# Side-chain swaps in a minibinder against a DUF3303 domain-containing protein

Target, a DUF3303 domain-containing protein from unclassified Nitrospinota: MLFYAEFEMLPGIQYETVNSKILSWEREMESKPSNFKILGKYGFYGARKGFFLIETDDTDSFYACIKHFRDVYLWNLKPIHPLTDFIKIKRGKHQ

Starting design, a 93-residue minibinder: SSKEEIYKFLSEILEKEGEAGIQKIFQFISKIFNKLDKESEEDPKIKKNIVELASNIIEVLEKLEKESKDPKIAKHLKSLQMVYKVYLKLYED

A model of the two together, with the target as the first chain:
Amino acid sequence: MLFYAEFEMLPGIQYETVNSKILSWEREMESKPSNFKILGKYGFYGARKGFFLIETDDTDSFYACIKHFRDVYLWNLKPIHPLTDFIKIKRGKHQ
Amino acid sequence: SSKEEIYKFLSEILEKEGEAGIQKIFQFISKIFNKLDKESEEDPKIKKNIVELASNIIEVLEKLEKESKDPKIAKHLKSLQMVYKVYLKLYED
């Protein structure tokens, strides 16, 4: 399942602190097998905002990730789907 | 109970519209929480109602997922429940 995990950096948080949190998370994932993957991490220019693109079926791993960054990020979480699923369905029905 | 009313309403959407009903269910739940979240900034007692509603919605979504015979619908319902489960766990911490 895919999730759009949008974040805003909390006031006063420095990019160095965020980078340390990201490295810490990556080390934690190396030591634990999990059905959890961050497909990409992206920042928006000029807004101290960005998002993680997350693929997982495991609620506990998802929660652990969101909690790990709770001291640096304010989160807005959304479930998402590939647009190609709907495009393929429409093309098949029109033919 | 309010849980039974939520179950009946969401179940009817799925029965009538199937997979397309998932989009309507998400929009309905999101509108309710957005409204309550704004109201909770003015009245702290509303936060308790938000937690209770989130718990009820999670339970209803779990029931609908387990009852679903269509794997695609079950997967969409699980996606919805996972977001609200994460928020509830964060709130309780």

The site combined target strand residues, including Met1, Phe3, Leu77 and Pro79, with a helical stretch bearing Thr59, Phe62, Tyr63, Ile66 and Lys67. The starting design lay across it mainly through helix 4, with help from helix 2. All structures and binding outcomes here were computed, and none was measured. Each round applied swaps to the best design so far and compared the variant with it.

## The helix 4 face and its flanks

Round 1 made Met82Asp + Val83Met. Binder Met82 had rested on target Met1, Phe3, Asp57, Asp58 and Thr59, and Val83 on target Phe3, Leu77 and Pro79. Against the starting design, the variant lost heavily on predicted affinity. No reliable complex emerged. A carboxylate beside two target aspartates may have been repelled, or the longer methionine may have crowded the strands.

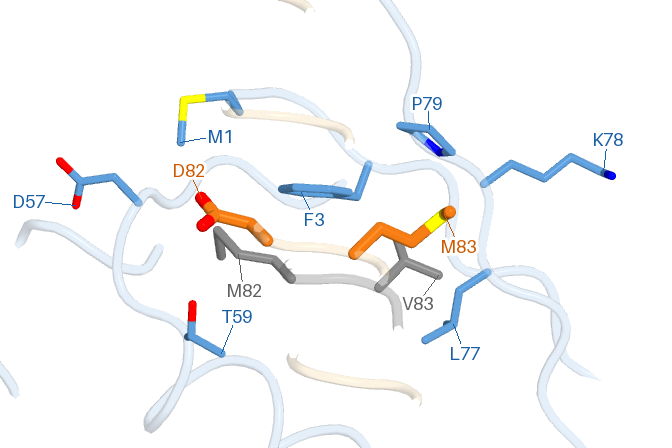
Met82Asp + Val83Met near target Met1, Phe3, Asp57 and Leu77, with old side chains gray, new ones orange and target residues blue. Each close-up shows one of several predicted models, with close polar atoms joined by dashes; some don't hold up in repeat predictions, and the text doesn't count them.

Round 2 made Phe26Leu + Lys89Ile, replacing binder residues that touched target Pro79 and Tyr63, respectively. Modeling suggested that the binder lost much of its affinity. Its placement became uncertain, leaving no contacts to interpret. Removing a positive charge near target Asp60 was one possible cause.

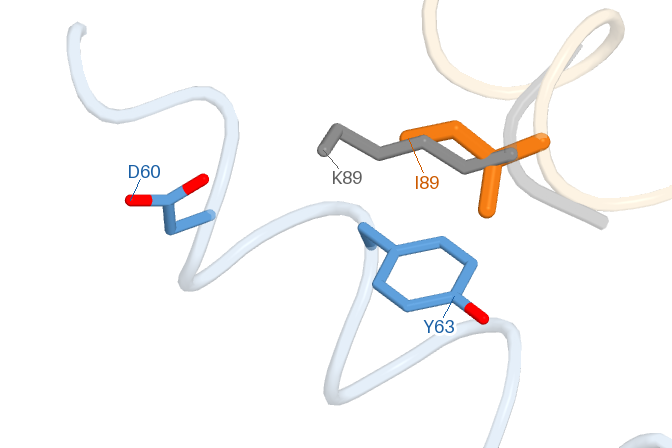
Lys89Ile beside target Asp60 and Tyr63.

Round 3 made Ser79Tyr + Val86Phe. Binder Ser79 had lain against target Met1 and Phe3, and Val86 among target Phe62, Tyr63, Ile66 and Leu77. The binder was now predicted to bind far less readily. Again there was no trustworthy pose. Both swaps put rings where compact side chains had fitted, so crowding seemed plausible.

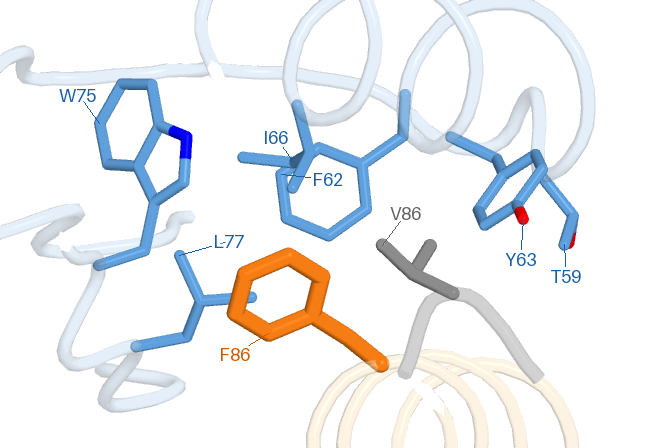
Val86Phe among target Phe62, Tyr63, Ile66 and Leu77.

Round 4 made Leu80Ile, at a binder position that only grazed target Pro79. The swap was predicted to favor complex formation, and it was carried forward. Isoleucine touched Pro79 just as lightly, so the contacts did not explain the gain.

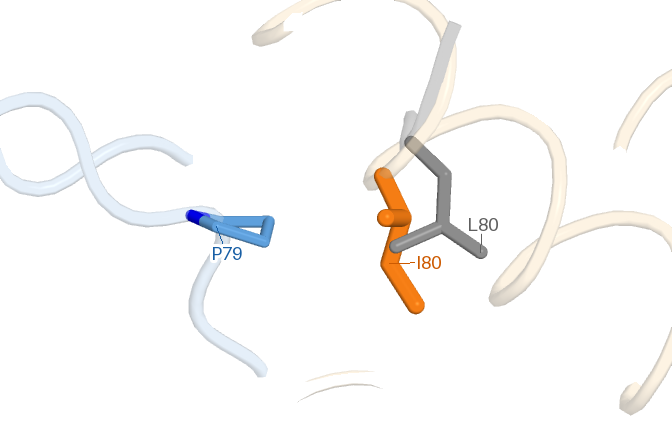
Leu80Ile next to target Pro79.

Round 5 made Ile80Phe + Leu90Tyr. Binder Ile80 had brushed target Pro79, while Leu90 had leaned on target Tyr63, Ile66 and Arg70, its backbone hydrogen-bonded to the arginine. The variant was the stronger binder in the model and became the best design so far. Phe80 now packed properly against Pro79. Tyr90 kept the Ile66 and Arg70 interactions, and binder Asp93 gained packing on target Tyr63. Aromatic rings pair well with proline and arginine, so either swap could have helped.

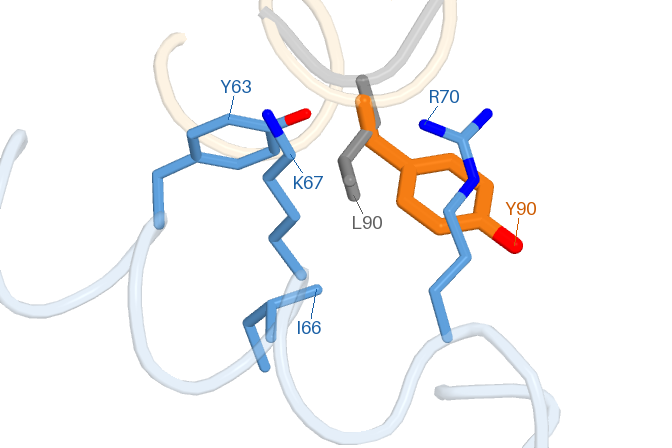
Leu90Tyr near target Tyr63, Ile66, Lys67 and Arg70.

## The edge around target His81 and Phe86

Round 6 made Glu19Asp in helix 2, where the glutamate had rested on target Phe86. The variant was expected to bind about as well as the best design so far, and was not kept. Asp19 retained that contact and formed a salt bridge with target Lys88, while binder His76 reached target Asp85. A peripheral ion pair, competing with water, may have been worth little.

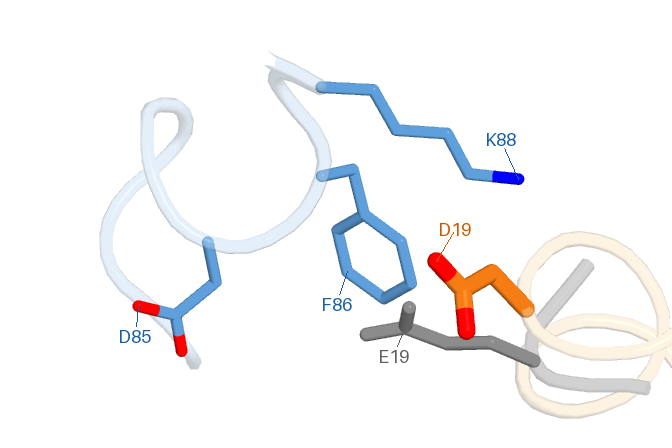
Glu19Asp near target Asp85, Phe86 and Lys88.

Round 7 made His76Trp + Ser79Tyr. Binder His76 had touched target Phe86, and Ser79 target Met1 and Phe3. The variant lost by a wide margin on computed affinity. Trp76 lay instead on target Pro79, Ile80 and His81, and Tyr79 traded target Phe3 for Pro79. Binder Gln23 lost its hydrogen bond to target His81, and binder Met82 left target Asp58 and Thr59. The added bulk probably unseated the helix.

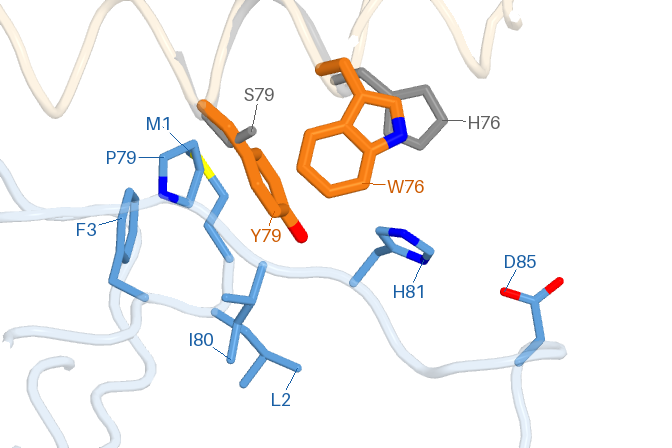
Ser79Tyr + His76Trp near target Met1, Phe3, Pro79, Ile80 and His81.

## The central groove and the ends of the interface

Round 8 made Glu19Asp + Tyr87Phe. Binder Glu19 had contacted target Phe86, while Tyr87 had packed on target Leu77 and hydrogen-bonded to its backbone. Modeling indicated that the binder lost affinity. Asp19 paired with target Lys88, but Phe87 held no stable contact, and binder Val83 slipped off Leu77. Since Glu19Asp alone had been neutral, the missing tyrosine hydroxyl was the likely cause.

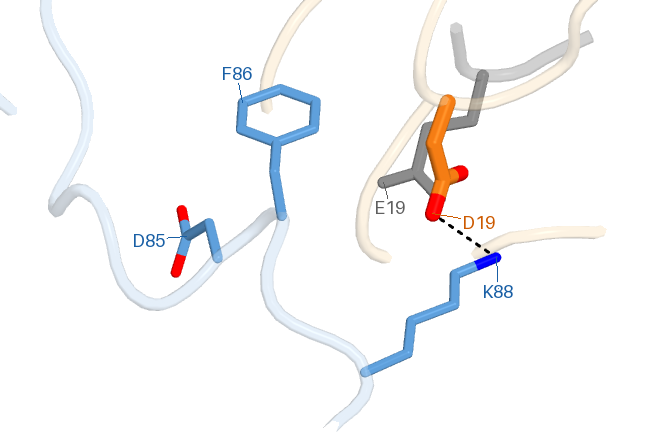
Glu19Asp beside target Asp85, Phe86 and Lys88.

Round 9 made Val86Asp, at the binder position enclosed by target Phe62, Tyr63, Ile66 and Leu77. In the prediction, the binder bound far less readily. No dependable pose was found. Burying a charge in this nonpolar pocket would presumably strip away its water without supplying a partner.

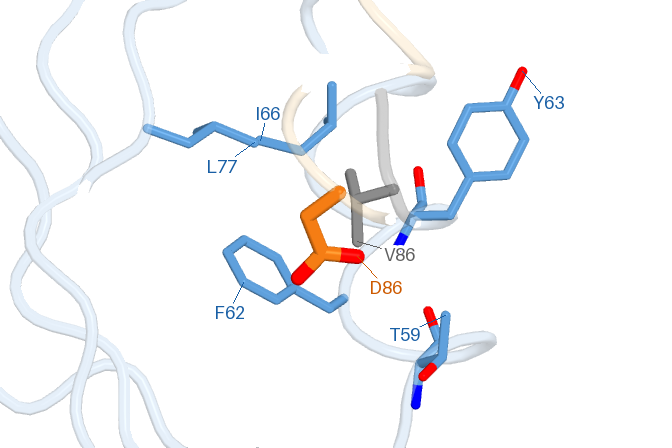
Val86Asp laid onto the earlier design's pose, among target Phe62, Tyr63, Ile66 and Leu77.

Round 10 made Glu19Tyr + Asp93Phe. Binder Glu19 had lain on target Phe86. Asp93 had packed against and hydrogen-bonded to target Tyr63, and formed a salt bridge with target Lys67. The pair was predicted to strongly disfavor complex formation. Tyr19 touched target Asp85 and Phe86 and bonded to the Asp85 backbone, but Phe93 merely skimmed target Arg70. Losing the polar anchor at the binder's C-terminus probably outweighed the new contacts.

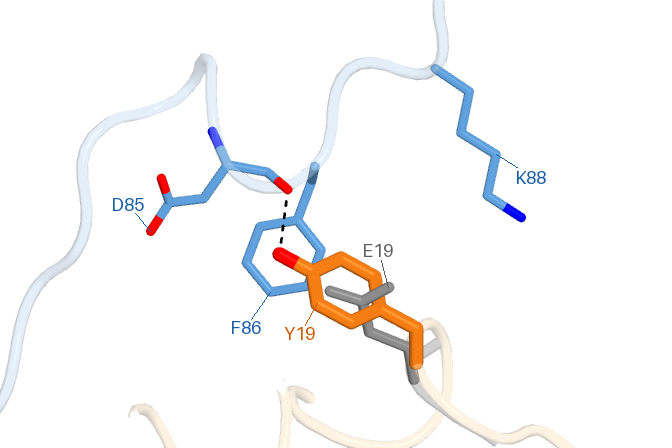
Glu19Tyr against target Asp85, Phe86 and Lys88.

Round 11 made Phe80Val + Tyr90Gly, replacing the binder rings on target Pro79 and on target Ile66 and Arg70. The variant was computed to be the weaker binder. Val80 hardly reached Pro79, Gly90 only brushed target Tyr63 and Arg70, and binder Ser79 lost target Phe3. Reduced packing could have accounted for this, as could glycine's tendency to loosen a helix.

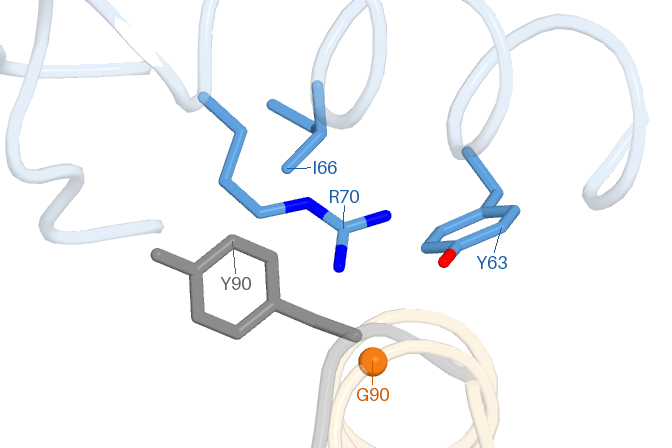
Tyr90Gly near target Tyr63, Ile66 and Arg70.

Round 12 made Phe26Lys + Lys85Pro. Binder Phe26 had sat on target Pro79, and Lys85 had lightly touched target Thr59. The variant was expected to bind far less avidly than the best design so far. The model could not place it with confidence. A proline between binder Met82 and Val86 may have distorted the main binding helix, although the new lysine could also have contributed.

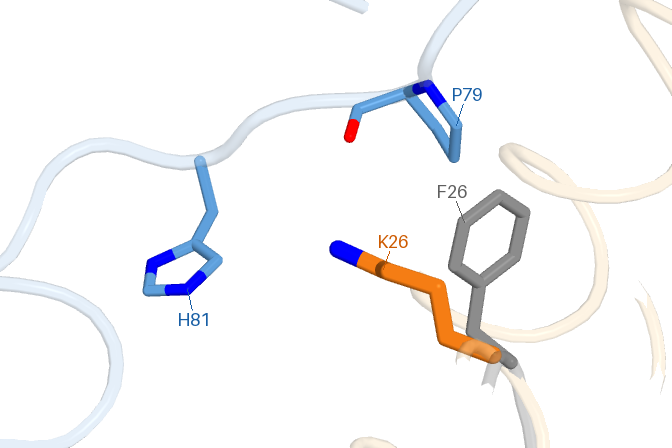
Phe26Lys laid onto the earlier design's pose, near target Pro79 and His81.

Round 13 made Tyr87Met + Tyr90Glu. Binder Tyr87 had engaged the side chain and backbone of target Leu77, and Tyr90 had contacted target Ile66 and Arg70. The variant fell far behind on predicted affinity. Met87 found no lasting partner, Glu90 formed a salt bridge with Arg70, and binder Met82 shifted from target Thr59 and Phe62 toward Thr56. The ion pair apparently could not replace what the tyrosines had supplied.

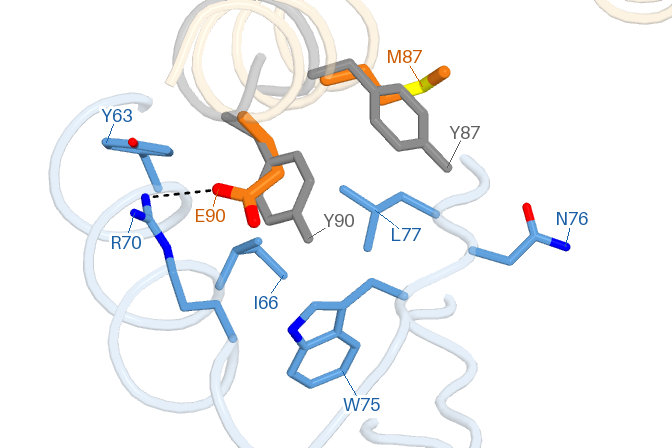
Tyr90Glu + Tyr87Met near target Tyr63, Ile66, Arg70 and Leu77.

## Around target Pro79

Round 14 made Phe26Asn + Lys78Pro. Binder Phe26 had packed on target Pro79, whereas Lys78 had scarcely met target Met1. Modeling suggested that the binder gained affinity, and both swaps were carried forward. Asn26 still contacted Pro79, Pro78 settled against Met1, and binder His76 gained target Asp85. Proline's compact ring may have suited the methionine, and lay earlier in the helix than in round 12, but neither swap was tested alone.

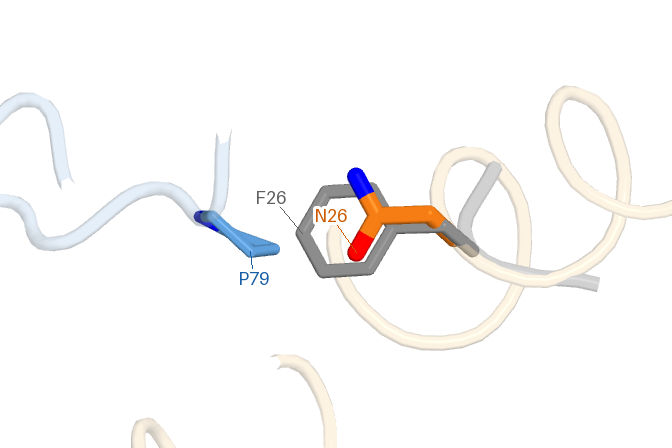
Phe26Asn beside target Pro79.

Round 15 made Asn26Tyr + Glu41Ile. Binder Asn26 had touched target Pro79, and Glu41 had no consistent target partner. The binder was predicted to bind about as before, so the variant was set aside. Tyr26 kept the Pro79 contact, and Ile41 only grazed target Leu74. Position 26 seemed to accept either an amide or a ring.

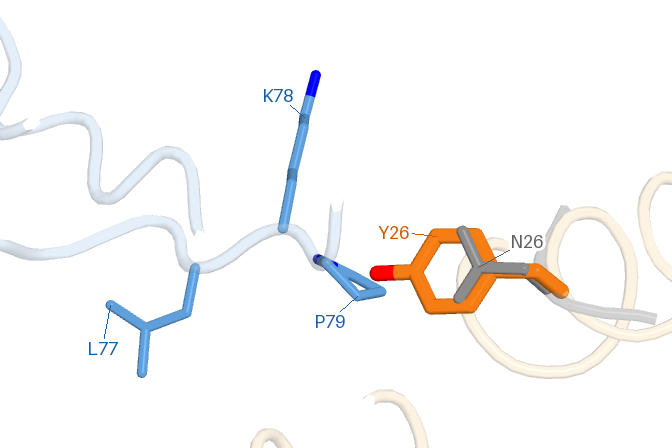
Asn26Tyr near target Leu77, Lys78 and Pro79.

Round 16 made Asn26Ile + Ser79Leu. Binder Asn26 had rested on target Pro79, and Ser79 on target Met1 and Phe3. In the model, these swaps greatly disfavored complex formation. Ile26 made no persistent contact, Leu79 exchanged target Phe3 for Pro79, and binder Ile22 and Val83 lost target Phe86 and Leu77, respectively. The echo of round 7 suggested limited room at binder position 79.

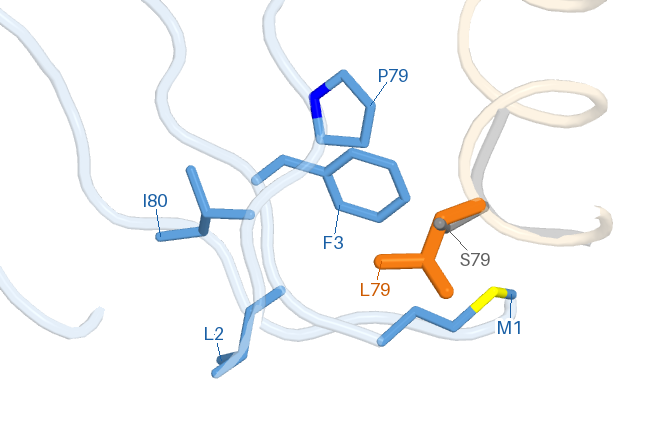
Ser79Leu near target Met1, Phe3 and Pro79.

Round 17 made Phe80Tyr + Tyr90Arg. Binder Phe80 had covered target Pro79, while Tyr90 had packed on target Tyr63, Ile66 and Arg70, with a backbone hydrogen bond to the last. The variant was by far the weaker binder in the prediction. Tyr80 stayed on Pro79, but Arg90 made only glancing contacts, and binder helix 2 lost its hold on target His81 and Phe86. Repulsion from target Arg70 may have contributed, as may the extra hydroxyl at binder position 80.

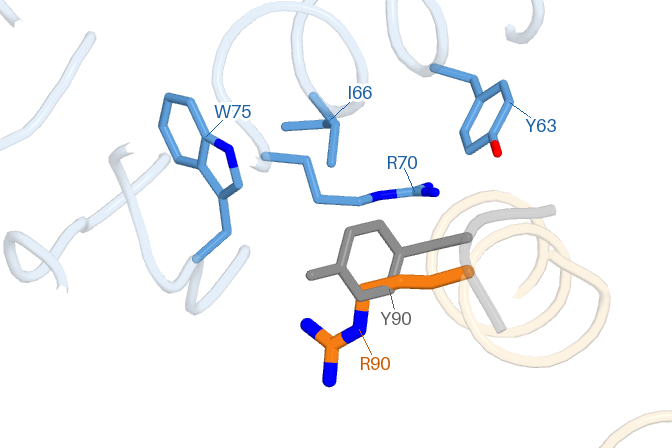
Tyr90Arg near target Tyr63, Ile66, Arg70 and Trp75.

## The whole interface

The best design overall came from round 14 and differed from the start by Phe26Asn + Lys78Pro + Leu80Phe + Leu90Tyr. It was predicted to bind far better than the start, with a confidently modeled interface.

Final design: SSKEEIYKFLSEILEKEGEAGIQKINQFISKIFNKLDKESEEDPKIKKNIVELASNIIEVLEKLEKESKDPKIAKHLPSFQMVYKVYLKYYED

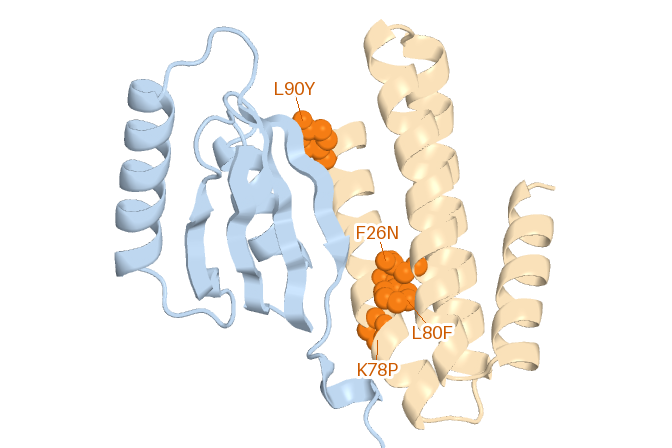
The final complex, with the target pale blue, the binder pale orange and side chains that differ from the start as orange spheres.

The predictions favored a helix with a closely fitted nonpolar center: binder Met82 over target Met1, Phe3 and Phe62, Val83 on the target strands, and a compact Val86 in the pocket of target Phe62, Tyr63, Ile66 and Leu77. They also favored a small residue at binder position 79 and a tyrosine at 87, whose hydroxyl could reach the target Leu77 backbone. Binder Phe80 on target Pro79, Tyr90 on target Ile66 and Arg70, and Pro78 on target Met1 each arrived in a favorable pair. At the rim, binder Lys89 and Asp93 complemented target Asp60 and Lys67, Gln23 bonded to target His81, and asparagine or an aromatic ring served at binder position 26.

The clearest thing to avoid was a buried charge at binder position 86, followed by loss of the Tyr87 hydroxyl. With less certainty, because the swaps came in pairs, the predictions disfavored bulk at binder positions 79 and 86, charge at 82 or 90, glycine at 90, proline at 85, and nonpolar replacements for Lys89 or Asp93.